Interviewer: A loop tryptophan sits just ahead of the paired cysteines in our target, a thiol-disulfide isomerase-like thioredoxin from Pseudomonadota.

The target's sequence is: MRRRDVLAGVLALAASPASARPPIPNHGTPRDLLSPPFVDGDGRNLTLADFEGRVVLLNIWATWCPPCREEMPTLDALQARLGGSDFHVLPLSIDRAGLEPVRRFYRETGIRNLDLYIAEDTRAMLALAVVGLPTTILIDRIGRERGRLAGPAEWNSPEAVAQISALIDERKQ

The starting minibinder, 79 residues long, is: GYGDIARENERLLRELRREDLTFEEHEEIYRRYQRAARRFMRRVHEAGGLSREARRLLRKMVKFMSEFRKKREELLRRQ

Structure prediction before any mutation:
């Protein structure tokens, strides 16, 4: 076989985004996830069960959290890119002052694609076993946790998009 | 164990409680805390869940977050 493997090697180098690791460590086996109660921007009472059918990127954050503020624009961009009937970014604020600081933050930073969600801080952190902000949990279409990341990430990066898109596509495979 | 993470959490809490804390120091305390939080979550992941010791530390770390928020409110009022 005398094919030009040099071109294949060059194409492989050009496709080497795989050298960048997915941001969220995978559990291997999906895990059950306890939902805290929370409220959306219209005052609707919700749990994570209300989002079954979609892959959810649950982001636990607060406006007083410096690395949370830094990453929120990348979550907004991710929602713009992938949001819809198959995927939802769920930015769950734990601000004790309510949603007004979150609304102000969205206005000041130009966030246009993220919805508003809030939960009581201690209840949410204990239910989700969250010790630091931000914490981001990747949830499959049937509501099970596939992985979580403590700390910020570039959520609109090729690596994050690829990881999330693969989970979206599991049902289609 | 979790002893190193618990000791770091206590150190950071003492620093957080300083009366002369600046906004920049407050934010730097959080960056150090975040490294401790990542170590905690990694060990919980490797252990396959929350042991009794890990759950006790979880509660202490949730308390740190509450105090971190309260300190920020104090700093804003002194503006």
């Amino acid at each position: 076989m005398r094919r030009r493997d040099v071109l294949a090697g060059v194409l492989a180098l050009a496709a080497s985004p795989a050298s960048a690791r997915p941001p969220i460590p995978n559990h291997g086996t999906p895990r059950d996830l306890l939902s805290p109660p929370f409220v959306d921007g219209d005052g609707r009472n919700l749990t994570l069960a209300d989002f079954e059918g979609r892959v959810v990127l649950l982001n636990i954050w607060a406006t007083w959290c410096p690395p949370c503020r830094e990453e929120m624009p990348t979550l907004d961009a991710l929602q713009a890119r992938l949001g819809g009937s198959d995927f939802h970014v769920l930015p769950l604020s734990i601000d004790r002052a309510g949603l007004e600081p979150v609304r102000r933050f969205y206005r000041e930073t130009g966030i246009r694609n993220l919805d508003l969600y809030i939960a009581e801080d201690t209840r949410a952190m204990l239910a989700l076993a969250v010790v630091g902000l931000p914490t981001t949990i990747l949830i499959d279409r049937i509501g099970r946790e596939r992985g979580r990341l403590a700390g910020p990430a570039e959520w609109n990066s090729p690596e994050a998009v690829a990881q999330i898109s693969a989970l979206i596509d599991e049902r289609k495979q | 164990g979790y002893g190193d993470i618990a000791r770091e959490n206590e150190r950071l809490l003492r620093e957080l409680r300083r009366e002369d804390l600046t906004f920049e120091e407050h934010e730097e305390i959080y960056r150090r805390y975040q490294r401790a939080a990542r170590r905690f979550m990694r060990r919980v992941h490797e252990a396959g869940g929350l042991s009794r010791e890990a759950r006790r530390l979880l509660r202490k770390m949730v308390k740190f977050m509450s105090e971190f928020r309260k300190k920020r409110e104090e700093l804003l009022r002194r503006q």

How do they meet?

Designer: The binder's second and third helices cover that tryptophan, Trp64, the target loop carrying Val131 and Leu133, and the target helix carrying Met125 and Leu126. Every structure and outcome here is a computed prediction, with no binding measured.

Interviewer: Is the Y30W variant a gain, a loss or neutral for binding?

Designer: Neutral, by prediction. Tyr30, on the binder's second helix, rests against target Pro67 and hydrogen-bonds to the backbone of target Leu133. Tryptophan only grazes Leu133, and the contacts don't explain why that costs so little. The starting design stays.

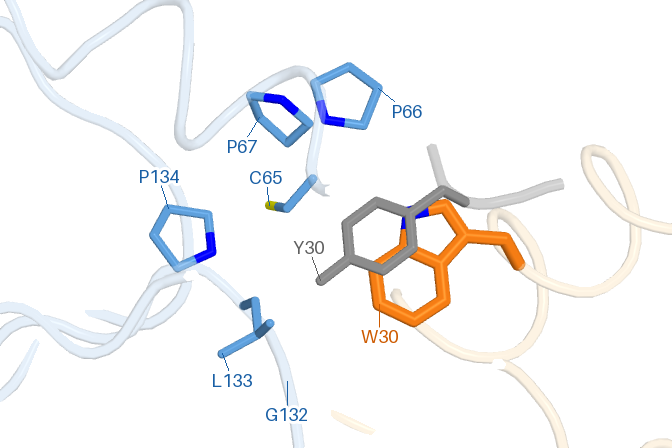
Y30W is shown with the old side chain gray, the new one orange and target residues, including Pro67 and Leu133, blue. In every panel, a dashed line is a polar contact in that particular model; the text counts only contacts that most of the models share.

Interviewer: Does H45F+M65F+R72Y favour binding or disfavour it?

Designer: The prediction disfavours it, so it is dropped. Binder His45 lies against target His27, which phenylalanine hardly reaches. On the third helix, Phe65 keeps methionine's partners and adds target Val131 and Gly132, while Tyr72 meets target Trp64 as arginine does. No one substitution can be blamed.

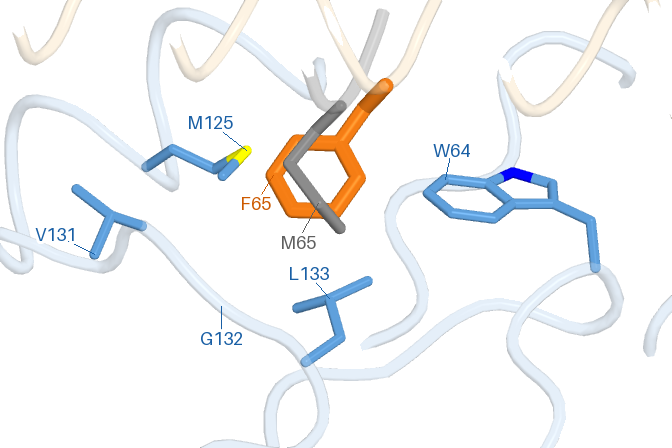
M65F is shown with target Trp64, Met125, Val131, Gly132 and Leu133.

Interviewer: How do you rate Y30F+L58F+R59K?

Designer: Harmful to predicted binding, most likely. Binder Phe30 lacks the hydroxyl that bonds to target Leu133. Phe58 spreads beyond leucine's partners, target Leu126 and Ala129, onto neighbouring hydrophobic residues, and Lys59 gives up arginine's faint touch on Leu126. The broader coverage doesn't rescue the combination.

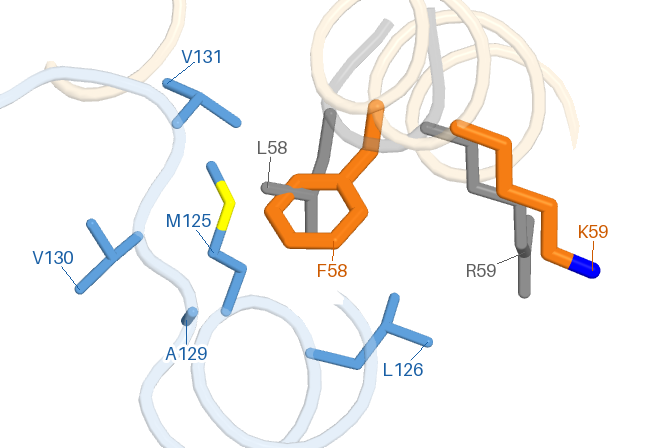
L58F and R59K appear beside target Met125, Leu126, Ala129 and Val131.

Interviewer: Compared with the best design so far, does A6E improve binding?

Designer: No, predicted binding is on a par. Position 6 is on the binder's first helix, where neither alanine nor glutamate makes lasting contact with the target.

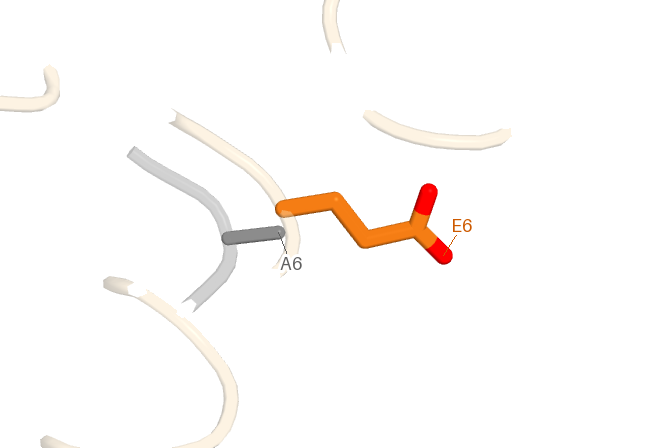
A6E is shown with no target residue near enough to draw.

Interviewer: What label does E27Q get: gain, loss or neutral?

Designer: Neutral, as modelled. This second-helix position only brushes target Pro66, whether it carries a charged carboxylate or an uncharged amide.

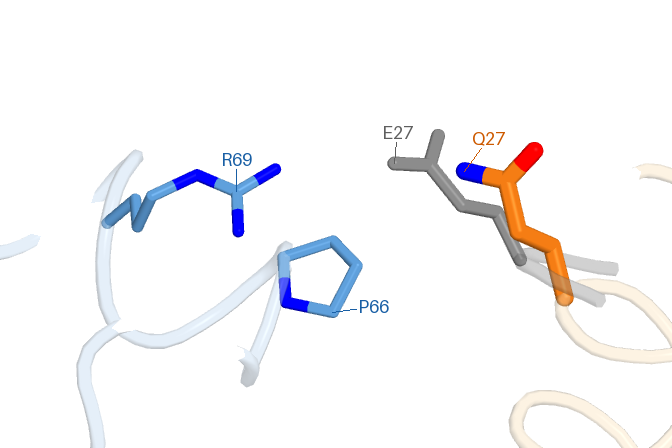
E27Q is shown near target Pro66 and Arg69.

Interviewer: Does L50V favour binding or work against it?

Designer: Neither, the prediction suggests. Both side chains skim target Ala129 from a binder loop. Binder Leu58 also slips off target Leu126, without evident cost.

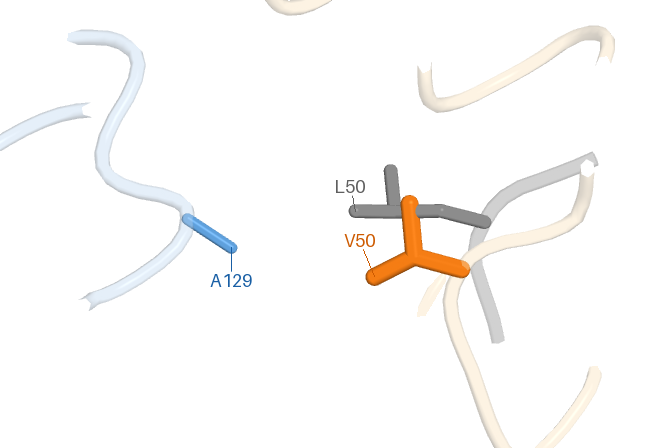
L50V appears beside target Ala129.

Interviewer: What is your rating of A37F?

Designer: Most likely neutral for computed binding. Ala37, on the second helix, sits against target Val131, and phenylalanine extends to target Gly132 and Ala150. Binder Arg31 gains a salt bridge to target Glu70, but binder Gln34 loses its hydrogen bond to target Leu133, and binder Tyr33 and Met41 stop pressing on Val131. The gains and losses may cancel.

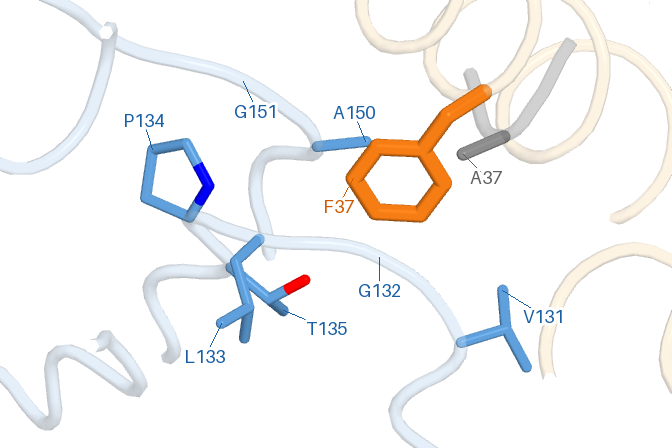
A37F is shown with target residues including Val131, Gly132 and Ala150.

Interviewer: Against the best design so far, still the start, does F40A improve binding?

Designer: Yes, predicted binding improves greatly, and F40A is carried forward. Phe40, on the second helix, leans on target Val131, whereas alanine scarcely reaches it. Elsewhere, binder Arg38 gains a hydrogen bond to the backbone of target Ala150, and binder His45 gains one to target Arg31, although binder Tyr33 eases off Val131. Removing this ring may let the helix settle differently, a benefit that would show up at its neighbours.

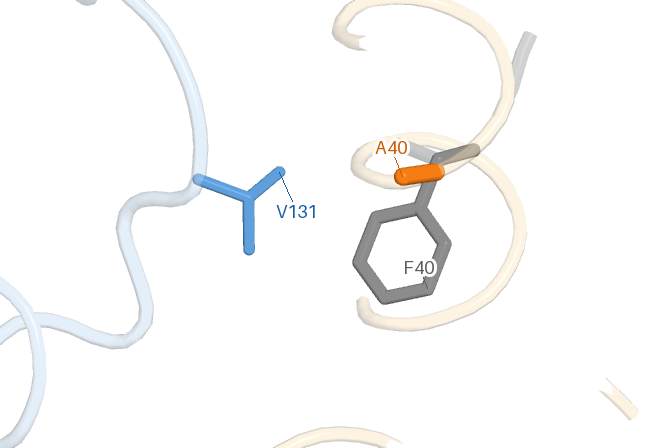
F40A appears beside target Val131.

Interviewer: On that background, is Y30F alone a gain, a loss or neutral?

Designer: A large predicted loss, so tyrosine stays. Phenylalanine still meets target Cys65 and Pro67, but loses target Pro66 and the hydrogen bond to the target's Leu133 backbone. Since the side chains differ only by a hydroxyl, that bond plausibly anchors this particular arrangement, though tryptophan manages without it in the starting design.

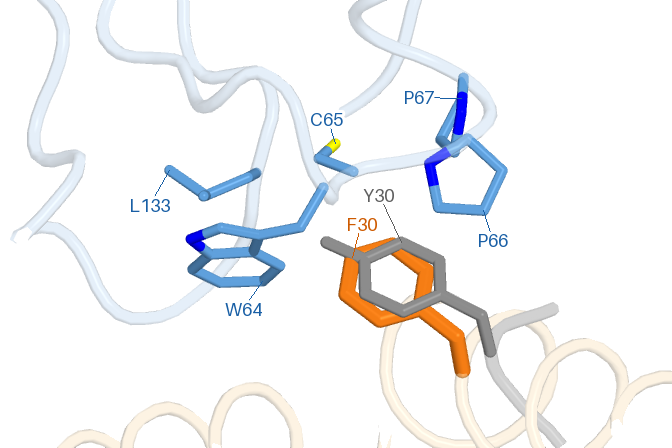
Y30F is shown with target Trp64, Cys65, Pro66, Pro67 and Leu133.

Interviewer: Is binding favoured or disfavoured by R69V?

Designer: Favoured, in the prediction, and R69V joins F40A. Binder Arg69, on the third helix, touches target Trp64 but holds a positive charge near target Arg96. Valine keeps the tryptophan contact and presumably relieves the repulsion. Salt bridges also form from binder Glu27 to the target's own Arg69, and from binder Arg31 to target Glu70.

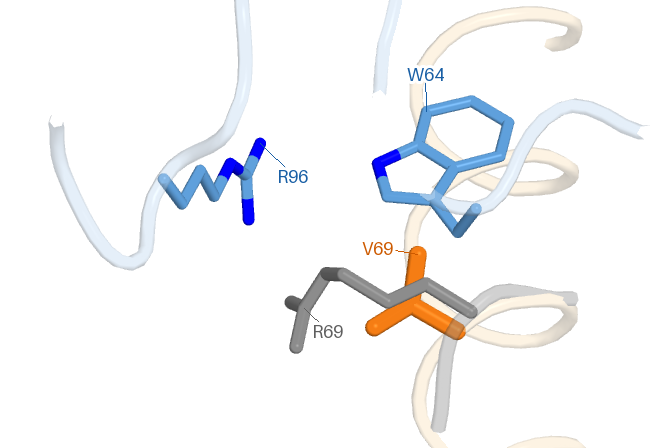
R69V appears with target Trp64 and Arg96.

Interviewer: How does M41E rate as a change to binding?

Designer: Most likely harmful, as computed, and it isn't kept. Met41, on the second helix, lies against target Val130, Val131, Arg148 and Ala150. Glutamate gains a salt bridge to Arg148 and a hydrogen bond to the Val131 backbone, but leaves Val130, while binder His45 moves off target His27. Stripping water from a carboxylate in this partly hydrophobic spot may cost more than the new bonds repay.

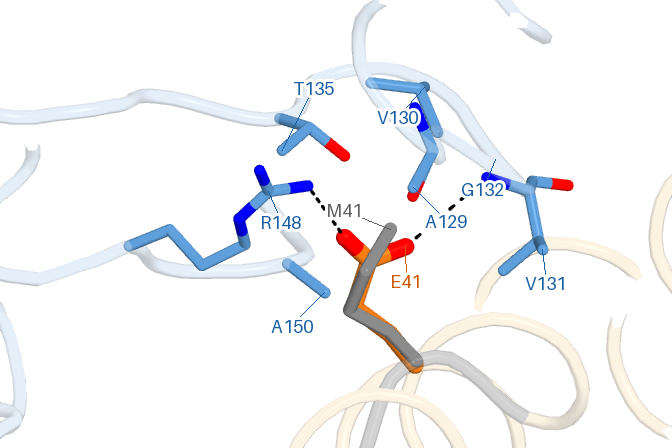
M41E is shown with target residues including Val130, Val131, Arg148 and Ala150.

Interviewer: Does Y30F+A40Y+M41Q bind better than the best design so far?

Designer: Yes, modelled binding improves, and all three are carried forward alongside R69V. The binder shifts on the target. Its Tyr40 sits against target Val131, which alanine only grazes, and Gln41 keeps target Arg148 and Ala150 while releasing the two valines. Binder Phe30 retains only target Trp64, and the salt bridges from binder Glu27 and Arg31 disappear.

Binder Gln34 now supplies the hydrogen bond to target Leu133, which may be why losing the Tyr30 hydroxyl is tolerable here. No substitution earns the credit alone, but position 40 can evidently house a ring in this setting.

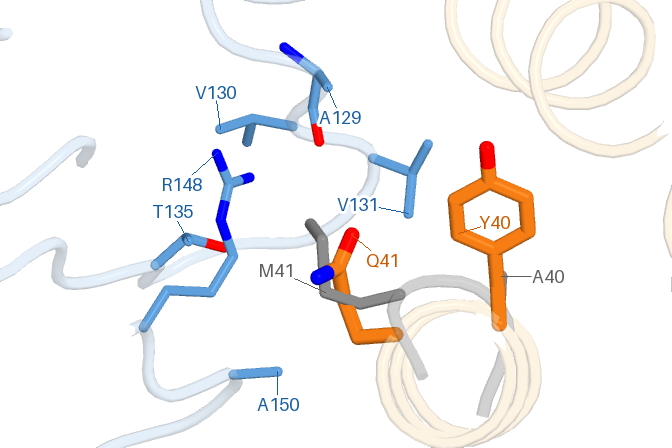
M41Q and A40Y appear with target residues including Val131, Arg148 and Ala150.

Interviewer: Would you label Q41M+L58M+K70E a gain, a loss or neutral?

Designer: Neutral in the prediction, so nothing changes. Both binder methionines keep their predecessors' contacts and add target Val131. Position 70 hardly reaches target Arg96 with either charge. Extra contact with Val131 brings no net benefit in this combination.

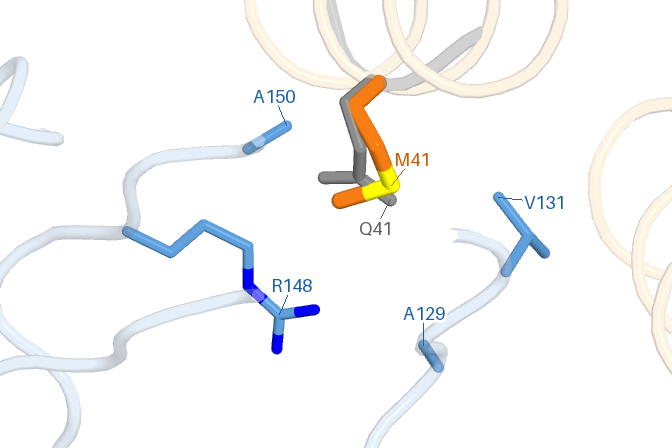
Q41M is shown with target Ala129, Val131, Arg148 and Ala150.

Interviewer: Does Y33G+S66W+F68L favour or disfavour binding?

Designer: It is predicted to disfavour it. Glycine removes binder Tyr33's packing and hydrogen bond at target Val131, and generally destabilises helices. On the third helix, Trp66 trades serine's hydrogen bonds to target Arg96 for packing against that residue and target Asp121. Leu68 loses phenylalanine's contact with target Trp64. Any of these could contribute, and none is kept.

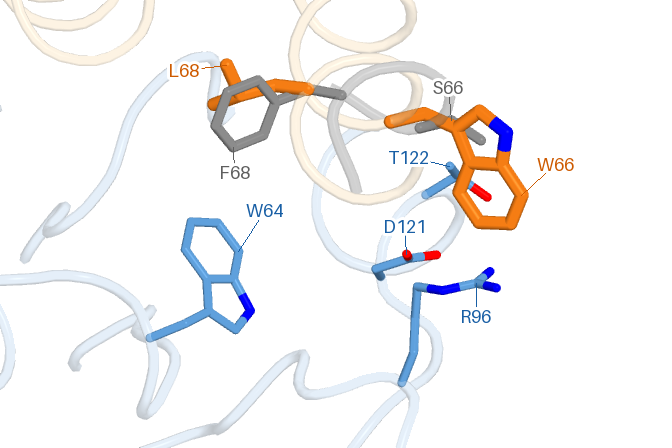
S66W and F68L appear with target Trp64, Arg96, Asp121 and Thr122.

Interviewer: How would you rate V69I?

Designer: Neutral for expected binding, most likely, so valine stays. Both uncharged side chains meet target Trp64 and Arg96. Binder Ser66 loses its hydrogen bonds to Arg96, perhaps offset as it and binder Met65 settle against target Thr122.

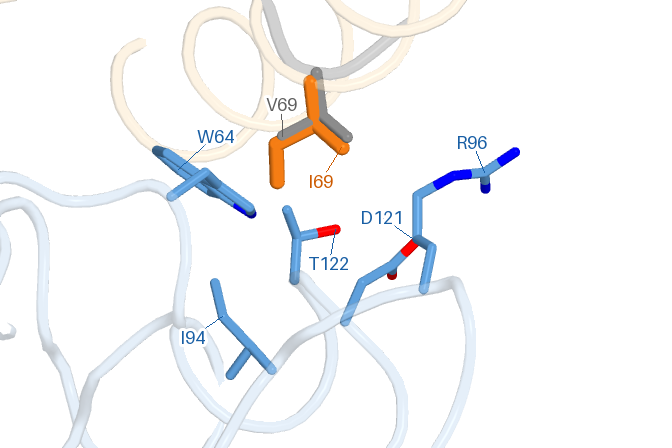
V69I is shown with target residues including Trp64, Arg96 and Thr122.

Interviewer: Relative to the best design so far, does Y40F+L58Y+V62L improve binding?

Designer: No, predicted binding declines sharply. Beforehand, binder Tyr40 meets target Val131, binder Leu58 meets target Ala129, and binder Val62 nestles among target Thr122, Met125 and Leu126. The variant cannot be placed reliably on the target, so there are no new contacts to interpret. Enlarging two third-helix residues might crowd the interface, but the lost hydroxyl at 40 could matter too.

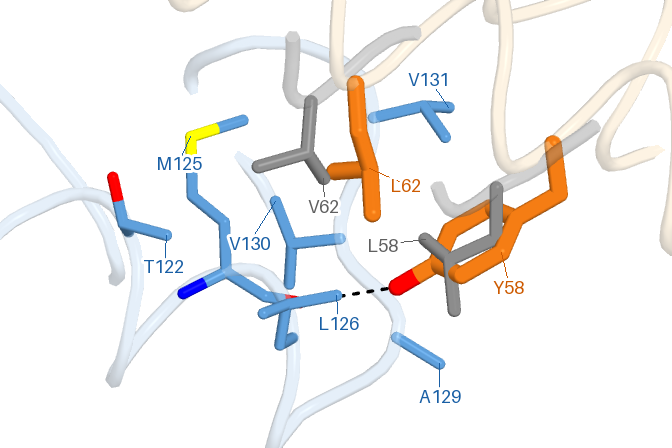
L58Y and V62L appear with target residues including Thr122, Met125, Leu126 and Ala129.

Interviewer: And A37S: gain, loss or neutral?

Designer: Neutral, as computed, and alanine stays. Serine rests against target Val131 just as alanine does, probably because it is nearly as small.

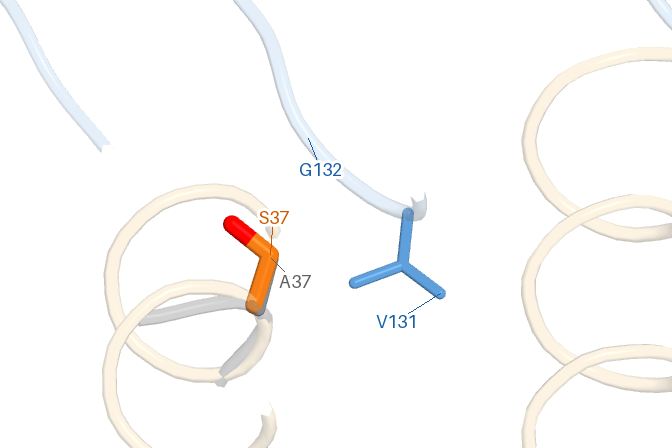
A37S is shown beside target Val131 and Gly132.

Interviewer: Which design comes out best overall?

Designer: The one carrying Y30F+F40Y+M41Q+R69V, which is predicted to bind far better than the start and has a confidently modelled interface.

Its sequence is: GYGDIARENERLLRELRREDLTFEEHEEIFRRYQRAARRYQRRVHEAGGLSREARRLLRKMVKFMSEFVKKREELLRRQ

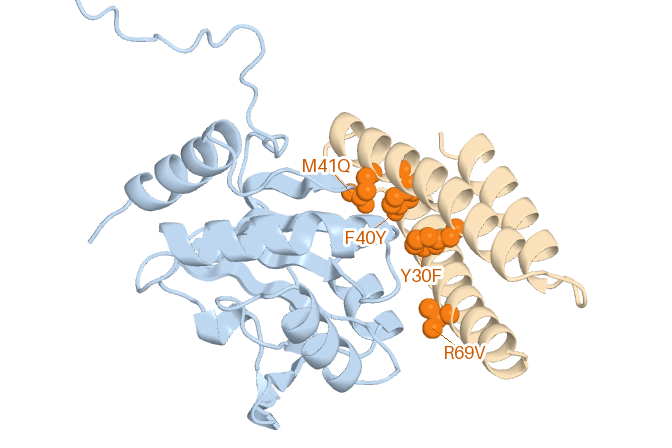
The whole final complex shows the target in pale blue and the binder in pale orange, with side chains that differ from the start as orange spheres.

Interviewer: What does this target want from a binder?

Designer: The predictions favour hydrophobic cover for target Val131, supplied by binder Tyr33, Ala37, Tyr40 and Met61, together with hydrogen bonds to that loop's backbone. Binder Tyr33 bonds to Val131, and either Tyr30 or Gln34 can serve target Leu133. Binder positions 30, 40 and 41 are best judged together: tyrosine, alanine and methionine do well, and phenylalanine, tyrosine and glutamine do better.

Around target Trp64, the favoured design places binder Phe30, Phe68, Val69 and Arg72. Position 69 suits an uncharged, branched side chain, while binder Ser66 offers hydrogen bonds to nearby target Arg96. Binder Leu58, Val62 and Met65 give modestly sized hydrophobic cover from target Thr122 to Ala129.

The predictions argue against arginine at binder position 69, glutamate at 41, and leaving the target's Leu133 backbone unpartnered through Y30F alone. Combinations putting aromatic rings at 58 or 65 also fare worse, though those substitutions are never isolated. Additional contacts alone do not ensure better predicted binding.